A binding site built from helices poses a mixed chemical problem. Acidic and basic side chains project beside small nonpolar patches, and most of the backbone is already hydrogen-bonded to itself, so a partner must find shape complementarity without stranding polar groups. Such a site, on a cytochrome c5 family protein from Verrucomicrobiales, was the target for an antibody Fv. All structures and effects described here were computed, with each model judged at its binding interface, and none was measured.

Target sequence: MKFTFVVCLTLVSCQPEKESEASSTSEEKSSPAHPWDWEPTDSALVKGKQIYLAECAGCHNEGEEGAPALTKSKEWTKRSEQGLTILYDHAINGFNGPDGEMPARGGTPSLTDEEVKIAVRFIVESAK

Starting Fv sequence: VH: EVQLQQSGAELVRPGALVKLSCKASGFTFTSYAMHWVKQRPEQGLELIGWIDPGTGNTIYDPKFQDKASITADTSSNTAYLQLSSLTSEDTAVYYCARNYGISLAYWGQGTTLTVSS VL: DIKMTQSPSSMSASLGESVTITCKASRDVIKDLSWYQQKPWKSPKTLIYYSNKLFDGVPSRFSGSGSGQDYSLTISSLESDDTATYYCLQTFYTPYTFGSGTKLELK

Backbone model:
């Protein structure tokens, strides 16, 4: 059985409703309840988190529309170590995989290559 | 056991065309990017470009856009670098390298290309 | 293109000393920076990836640090086998660009 990575072009393009739960608090770290709750200290990753929450989380937090869930931490770690060059390329240009389609730039054409890359980097680091 | 075996040294004349090869083993060829790197005598390393063998997508440094053509044959797990209109400036050692994460790792042994009249 | 300014271009040091080689990017490369060792007539060998991660099989006397635009490679307790040229590479911006290299010689 395969998950279908389908972005509904007419309803939701894997863009999350901006949750106001995104926090920039840098208090003493405890284990976050979910990877998307993690508070990075690196400024590029903080920006990457902001982009992820705004543009990617709707599909990737829990694997909606067939997208690989952010909670699959071992899967994301393996993907990054074996093919981060490829992950960046697929996120920037889109990818048709066996489980469905990942739209270019998460369906937001105004994102720069660099913005896409730091969002991908947030995904990879949050999964650790 | 990741291995990249490059083709042998080439001695060619100016204006010729050459195709260098890099045969991969020990990993899934279509899952990793293959890069080509040039090193002229007494000079540093220059990235020529890379290919995603799974999609055929290529990226080039603009300096090499009209000089180099990178291809891959997934049936033989081999990446190729074709260099055209050769001049003495193309005399160099050429390396292939697979990615590891976003870095280069697992380098071939290099192929020496000499362009001599 | 991103310019990678590597310093020094050459250096000499004694066995057992510690040396630091620096690499400055013209823009923030977000730790997409790696370090390579190359001996004459040999392929480069990967030392450090993601700014500070040690590649498999590399001795722990090699270490990397840095973020943003400023990165360094430190070699502690120099051994004769460390005579080589060292390069940094940024892989955040296309095209990828190498530093110009640092030739390390032992006195």
């Amino acid at each position: 059985m395969k998950f279908t990575f389908v972005v509904c072009l007419t309803l939701v393009s894997c863009q999350p409703e901006k949750e106001s739960e995104a926090s920039s608090t840098s208090e003493e770290k405890s284990s976050p309840a979910h990877p998307w709750d993690w508070e990075p200290t690196d400024s590029a990753l903080v920006k990457g988190k902001q982009i992820y929450l705004a543009e990617c989380a709707g599909c990737h937090n829990e694997g909606e529309e067939g997208a690989p869930a952010l909670t699959k931490s071992k899967e994301w770690t393996k993907r990054s170590e074996q093919g981060l060059t490829i992950l960046y390329d697929h996120a920037i240009n889109g990818f048709n995989g066996p489980d469905g389609e990942m739209p270019a730039r998460g369906g937001t054409p105004s994102l720069t290559d660099e913005e896409v890359k730091i969002a991908v980097r947030f995904i990879v680091e949050s999964a650790k | 056991e990741v291995q990249l075996q490059q083709s042998g040294a080439e001695l060619v004349r100016p204006g010729a065309l050459v195709k260098l090869s890099c045969k991969a083993s020990g990993f899934t060829f279509t899952s990793y990017a293959m890069h080509w790197v040039k090193q002229r005598p007494e000079q540093g390393l220059e990235l020529i470009g890379w290919i995603d063998p799974g999609t055929g997508n290529t990226i080039y440094d603009p300096k090499f856009q009209d000089k180099a053509s990178i291809t891959a044959d997934t049936s033989s797990n081999t990446a190729y670098l074709q260099l055209s209109s050769l001049t003495s400036e193309d005399t160099a050692v050429y390396y292939c390298a697979r990615n590891y994460g976003i870095s280069l790792a697992y380098w071939g042994q290099g192929t020496t290309l000499t362009v001599s009249s | 293109d991103i310019k990678m300014t590597q310093s020094p271009s050459s250096m000499s040091a004694s066995l057992g000393e510690s040396v630091t080689i620096t690499c400055k990017a013209s823009r923030d490369v977000i730790k997409d920076l790696s370090w390579y060792q190359q001996k004459p007539w040999k392929s480069p060998k990967t030392l450090i990836y993601y700014s500070n991660k040690l590649f498999d099989g590399v001795p722990s006397r090699f270490s990397g640090s840095g973020s943003g635009q400023d990165y360094s490679l430190t070699i502690s307790s120099l051994e004769s086998d460390d005579t080589a040229t060292y390069y940094c590479l940024q892989t955040f911006y296309t095209p990828y660009t190498f530093g110009s290299g640092t030739k390390l010689e032992l006195k």

Numbering runs sequentially along each chain and follows no antibody convention. In the starting model, the heavy chain lay along target residues Glu81 to Asp89, while the light chain reached Ala44, Tyr88 and the helix bearing Glu114, Lys117, Ile118 and Arg121. Each step was compared with the parent sequence, meaning the best design up to that point.

The first step combined heavy-chain D52P with light-chain Y50F. Heavy-chain Asp52 had rested against target Ile86, close to the like charge of Asp89, and light-chain Tyr50 had hydrogen-bonded to target Arg121. The pair was predicted to be advantageous and became the parent sequence. Pro52 packed against Asp89, which gained a hydrogen bond from heavy-chain Thr55, while Phe50 only grazed Arg121 and heavy-chain Ala33 and Trp50 lost packing. Relief of repulsion between the aspartates is a plausible reason, although the two mutations were not separated.

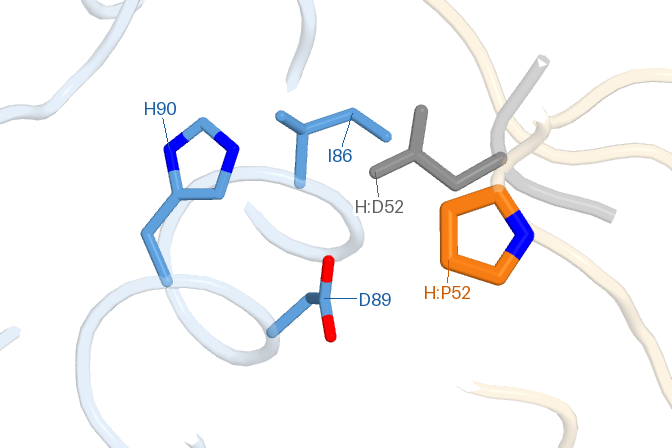
Heavy-chain D52P beside target Ile86, Asp89 and His90, with the old side chain in gray, the new one in orange and target residues in blue. Each close-up shows one of several predicted models, with close polar atoms joined by dashes; the text goes by what most predictions agree on, which may be fewer bonds.

Heavy-chain G101L was next paired with light-chain F92L. Gly101 had formed backbone hydrogen bonds with target Leu84 and Thr85, while Phe92 had lain against target Glu114, Lys117 and Ile118, with a backbone hydrogen bond to Lys117. This step was predicted to be severely damaging, and no reliable binding orientation emerged. Loss of the aromatic surface or a poor fit of leucine in CDR-H3 could have been responsible.

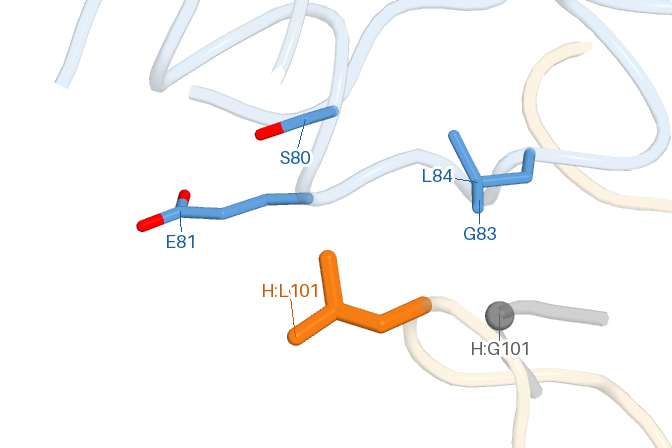
Heavy-chain G101L with target Ser80, Glu81, Gly83 and Leu84.

Heavy-chain T55V and light-chain Y93G followed. Thr55 had hydrogen-bonded to target Asp89 and touched Phe95, and Tyr93 had packed against target Glu114. The prediction was again of severe damage, with the Fv no longer confidently placed. Valine keeps the shape of threonine without its hydroxyl, and glycine removes a ring while loosening the loop, so either change may have mattered.

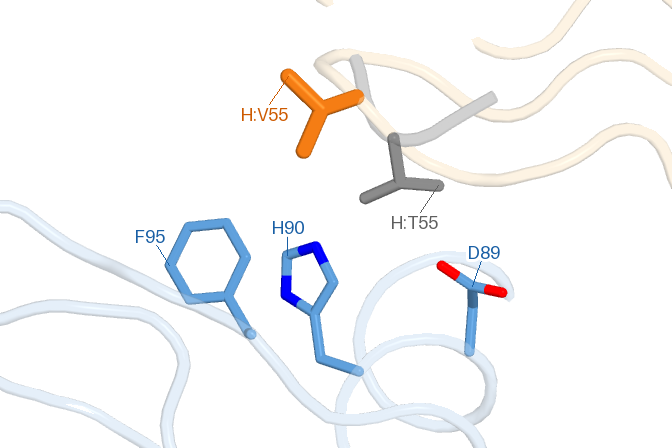
Heavy-chain T55V with target Asp89, His90 and Phe95.

The following step joined heavy-chain N57S to light-chain D28H/Y93N. Asn57 had hydrogen-bonded to target Asp89 and packed against Asn93, Asp28 had only brushed target Ser43, and Tyr93 had covered Glu114. Together these mutations were predicted to be highly damaging, leaving no dependable model of the complex. As in the preceding step, a partner of Asp89 and the ring of Tyr93 had been altered together, so their contributions could not be distinguished.

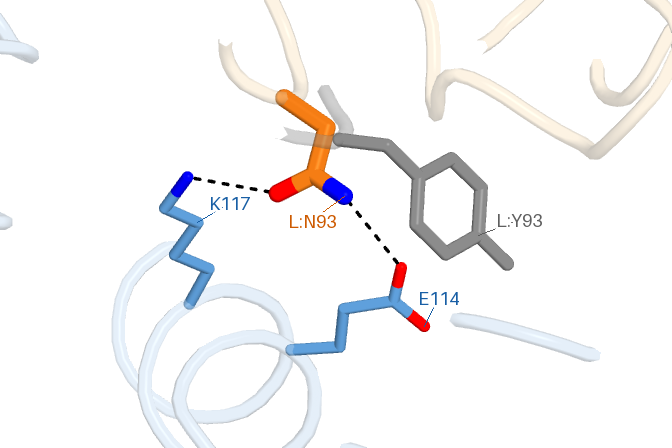
Light-chain Y93N with target Glu114 and Lys117.

Light-chain D28P/T94S concerned two peripheral residues, Asp28 and Thr94, which had made marginal contact with target Ser43 and Lys117, respectively. The combination was predicted to be damaging. Neither replacement kept a stable contact with the target. Heavy-chain Trp50 regained packing on Thr85, but heavy-chain Thr55 lost packing on Asp89, light-chain Ile30 lost it on Arg121, and light-chain Lys53 approached the like charge of target Lys128. These scattered changes suggest a small shift of the whole Fv.

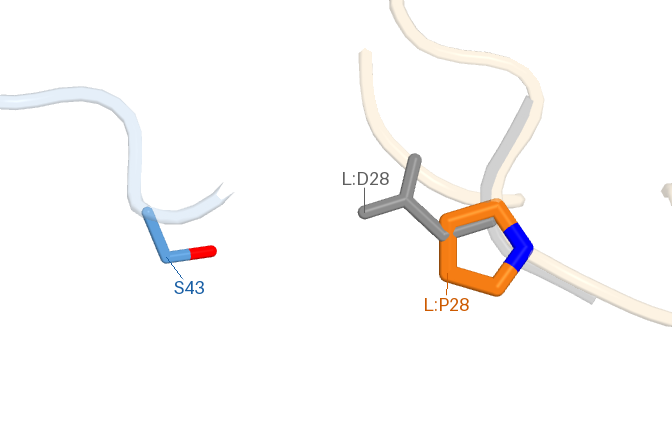
Light-chain D28P with target Ser43.

In heavy-chain Y32I/T55F/G101L, the residues replaced were the tyrosine resting on target Gln82, the threonine bonded to Asp89 and the glycine bonded to Leu84 and Thr85. This step was predicted to be strongly damaging, and the binding geometry became uncertain. Like valine, phenylalanine at position 55 cannot donate a side-chain hydrogen bond to Asp89, but the other mutations were equally possible causes.

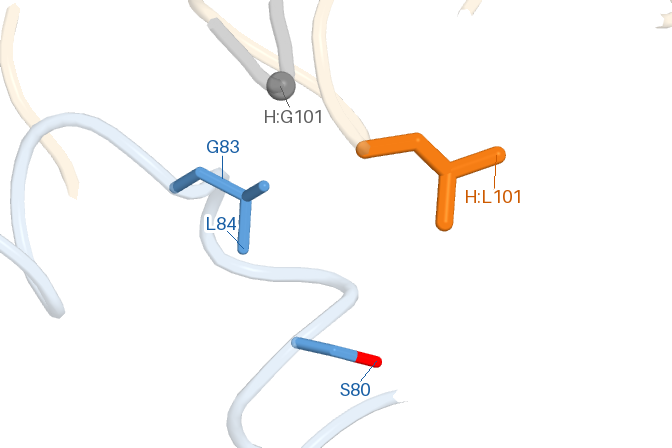
Heavy-chain G101L with target Ser80, Gly83 and Leu84.

Heavy-chain P52N/G101F then altered the proline packed on target Asp89 and the same CDR-H3 glycine. Predicted to be advantageous, this variant became the parent sequence. Asn52 hydrogen-bonded to Asp89, and Phe101 retained the backbone bonds while adding packing on target Leu84. Heavy-chain Ser31 gained a backbone hydrogen bond to Gln82 and Trp50 packed on Thr85 and Asp89, although Thr55 lost its hold on Asp89. A neutral amide probably suited position 52 because it could donate to the carboxylate that aspartate had repelled. Position 101 evidently had room for a large side chain, so size alone did not explain the leucine results.

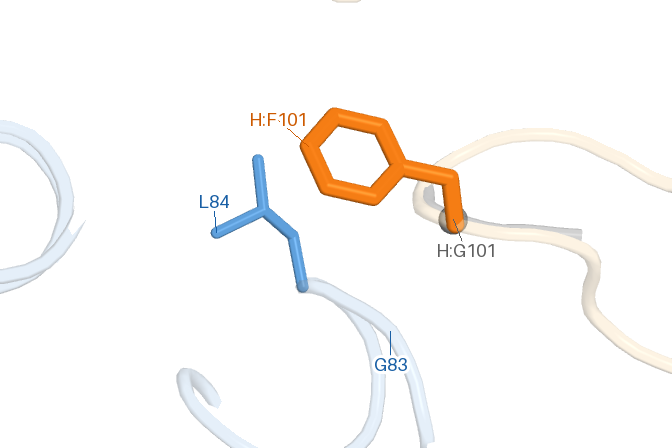
Heavy-chain G101F with target Gly83 and Leu84.

Heavy-chain N99E/F101S was then combined with light-chain D32E. Asn99 had hydrogen-bonded to the backbone of target Gln82 and packed on Thr85, Phe101 had lain on Leu84, and Asp32 had formed a hydrogen bond with target Tyr88 and a salt bridge with Arg121. The set was predicted to be advantageous and was carried forward as the parent sequence.

Glu99 packed against Gly83 and Thr85, and hydrogen-bonded both to the backbone of Leu84 and Thr85 and to the Thr85 side chain. These residues begin a helix, where free backbone amides and the helix dipole favor a carboxylate, so Glu99 probably served as a cap. Ser101 made backbone bonds with Glu81 and Leu84, while the longer Glu32 kept the polar interactions of aspartate and added packing on both partners. Heavy-chain Ala33 and Asn52 also gained packing on Ile86, whereas Ser31 lost Gln82. No single mutation could be credited with the gain.

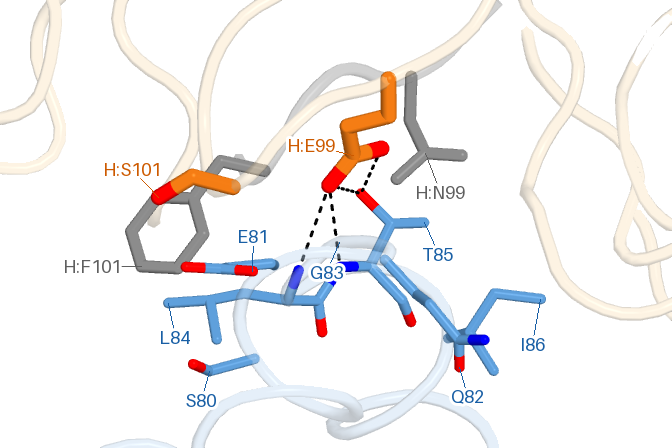
Heavy-chain N99E/F101S with target residues Ser80 through Ile86.

Heavy-chain Y32P/E99D replaced the tyrosine on target Gln82 and the glutamate at the start of the helix. The change was predicted to be severely damaging. Pro32 scarcely reached Gln82 or Ile86, and Asp99 kept a hydrogen bond to Thr85 but none to the backbone. The bond from heavy-chain Thr55 to Asp89, which had returned in the parent sequence, also disappeared. Aspartate was probably too short to cap the helix, though proline may also have distorted CDR-H1.

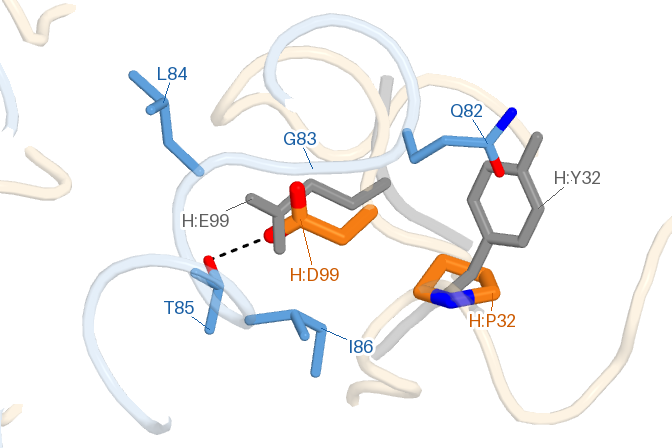
Heavy-chain Y32P/E99D with target residues Gln82 through Ile86.

Another step coupled heavy-chain Y32K with light-chain F92Y, where Tyr32 had packed on target Gln82 and Phe92 on Lys117 and Ile118. These mutations were predicted to be damaging. Lys32 still touched Gln82, and Tyr92 retained its packing and backbone bond at Lys117 but exchanged Ile118 for Tyr88, while light-chain Ile30 picked up Ile118. The hydroxyl may have displaced the ring from a nonpolar patch, or lysine may have been a poorer packing partner, but the contacts gave no clear explanation.

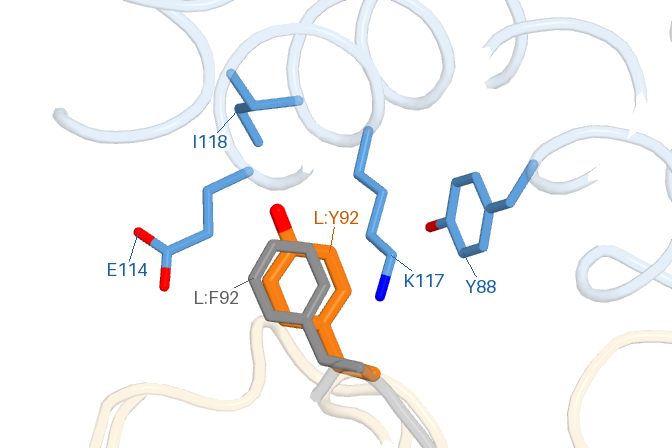
Light-chain F92Y with target Tyr88, Glu114, Lys117 and Ile118.

Heavy-chain S101G and light-chain E32D restored two starting residues. Ser101 had bonded to the backbone of target Glu81 and Leu84, and Glu32 had engaged Tyr88 and Arg121. The double reversion was predicted to be damaging. Gly101 kept the backbone bonds and Asp32 kept the hydrogen bond and salt bridge, but the packing supplied by Glu32 vanished, as did the bond from heavy-chain Glu99 to the Leu84 backbone. Serine may have steadied the loop carrying Glu99, and the extra methylene at position 32 may have improved the fit.

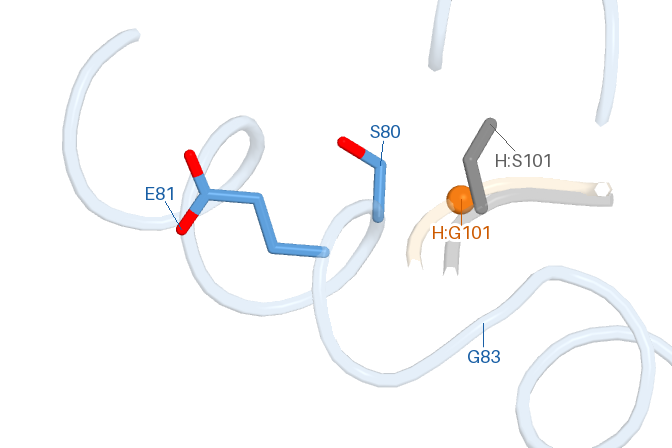
Heavy-chain S101G with target Ser80, Glu81 and Gly83.

Heavy-chain W50T/Y100K removed two aromatic rings, that of Trp50 against target Thr85 and Asp89 and that of Tyr100 against Glu81. This was predicted to be tolerated, with essentially no net change, and the parent sequence was retained. Thr50 barely met Thr85, Lys100 only skimmed Glu81 and Gln82 without forming a salt bridge, and heavy-chain Ala33 lost Ile86. The rings apparently contributed little, unless the two effects offset one another.

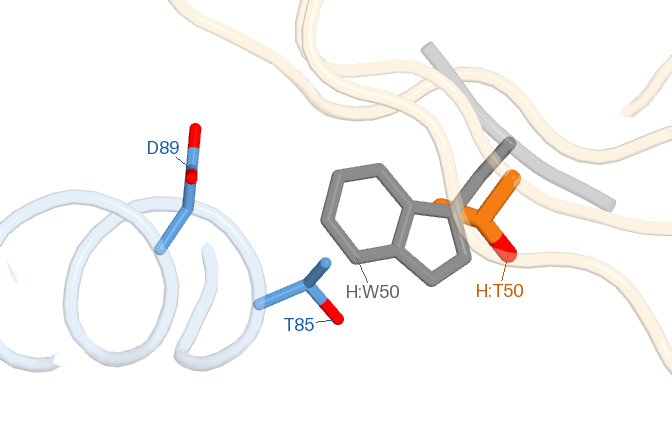
Heavy-chain W50T with target Thr85 and Asp89.

Heavy-chain E99R was then made with light-chain E32D, changing the glutamates that had bonded to target Leu84 and Thr85 and to Tyr88 and Arg121, respectively. The result was predicted to be highly damaging, with no credible docked arrangement. Because Asp32 had been present in earlier, well-defined complexes, arginine was the likelier cause. Its bulky, positive side chain cannot accept hydrogen bonds from the amides at the start of a helix.

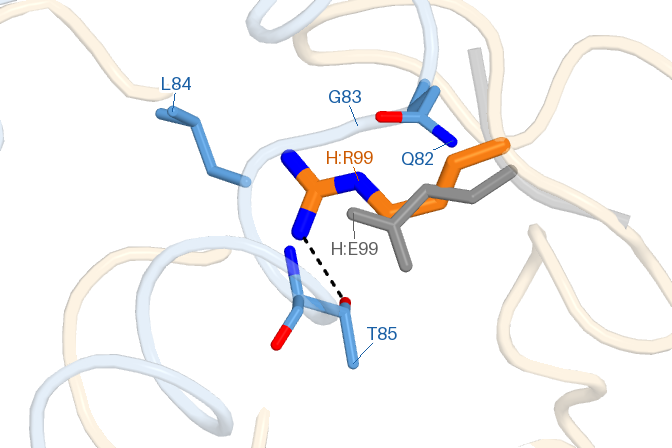
Heavy-chain E99R with target Gln82, Gly83, Leu84 and Thr85.

Heavy-chain Y100R and light-chain F92P replaced the rings resting on target Glu81 and on Lys117 and Ile118. Here the mutations were predicted to be severely damaging. Arg100 made only glancing contact with Glu81 and Gln82, and Pro92 preserved the backbone bond to Lys117 but none of the packing. Since a similarly detached lysine at position 100 had been part of a tolerated pair, suspicion fell mainly on the loss of Phe92.

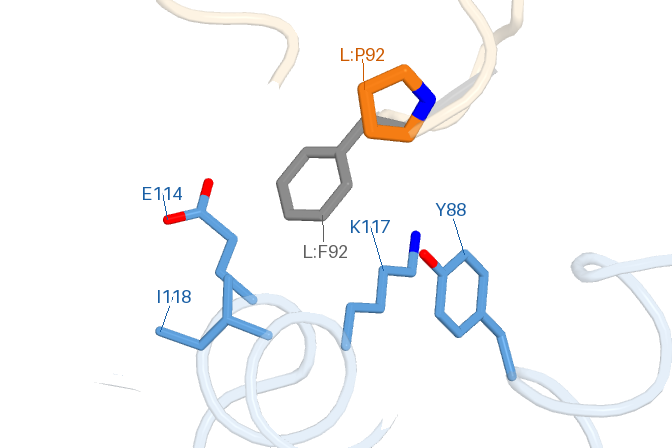
Light-chain F92P with target Tyr88, Glu114, Lys117 and Ile118.

Heavy-chain S31D was paired with light-chain I30L. Ser31 had lain just within reach of target Gln82 and Ile86, while Ile30 had packed on target Ala44 and bonded to Arg121 through its backbone. The pair was predicted to be tolerated, giving no appreciable change, and was not adopted. Both replacements reproduced the earlier contacts, as might be expected of a peripheral position and an exchange between nonpolar isomers.

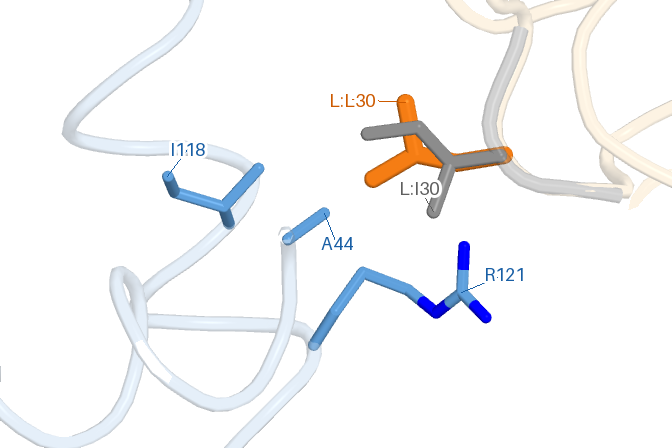
Light-chain I30L with target Ala44, Ile118 and Arg121.

The best design overall thus carried heavy-chain D52N/N99E/G101S and light-chain D32E/Y50F. It was predicted to be far better than the starting Fv, and its interface was modelled with confidence.

Final Fv sequence: VH: EVQLQQSGAELVRPGALVKLSCKASGFTFTSYAMHWVKQRPEQGLELIGWINPGTGNTIYDPKFQDKASITADTSSNTAYLQLSSLTSEDTAVYYCAREYSISLAYWGQGTTLTVSS VL: DIKMTQSPSSMSASLGESVTITCKASRDVIKELSWYQQKPWKSPKTLIYFSNKLFDGVPSRFSGSGSGQDYSLTISSLESDDTATYYCLQTFYTPYTFGSGTKLELK

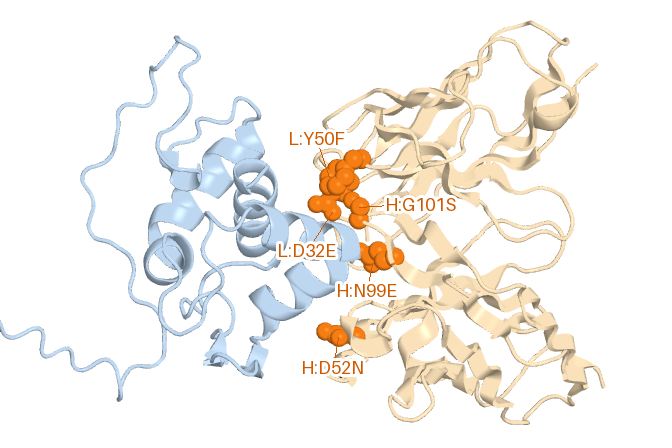
The final complex, with the target in pale blue, the binder in pale orange and side chains that differ from the start as orange spheres.

Taken together, the predictions favored a glutamate at heavy-chain position 99, long enough to cap the helix at target Leu84 and Thr85, supported by backbone bonds from Ser101 and by Ile102 packing on Leu84. Around target Asp89 they favored neutral hydrogen-bond donors, namely heavy-chain Asn52, Thr55 and Asn57. On the light chain they favored Glu32 spanning target Tyr88 and Arg121, with Phe50 alongside, and the aromatic rings of Phe92 on Lys117 and Ile118 and Tyr93 on Glu114. Heavy-chain Tyr32 was best left on Gln82, whereas heavy-chain positions 31, 50 and 100 and light-chain position 30 allowed some variation.

The models argued against an acid beside target Asp89, a shortened or positive side chain at heavy-chain position 99, a nonpolar replacement for heavy-chain Thr55, and loss of the rings at light-chain positions 92 and 93. Because mutations were always made in combination, these preferences remain inferences about predicted binding.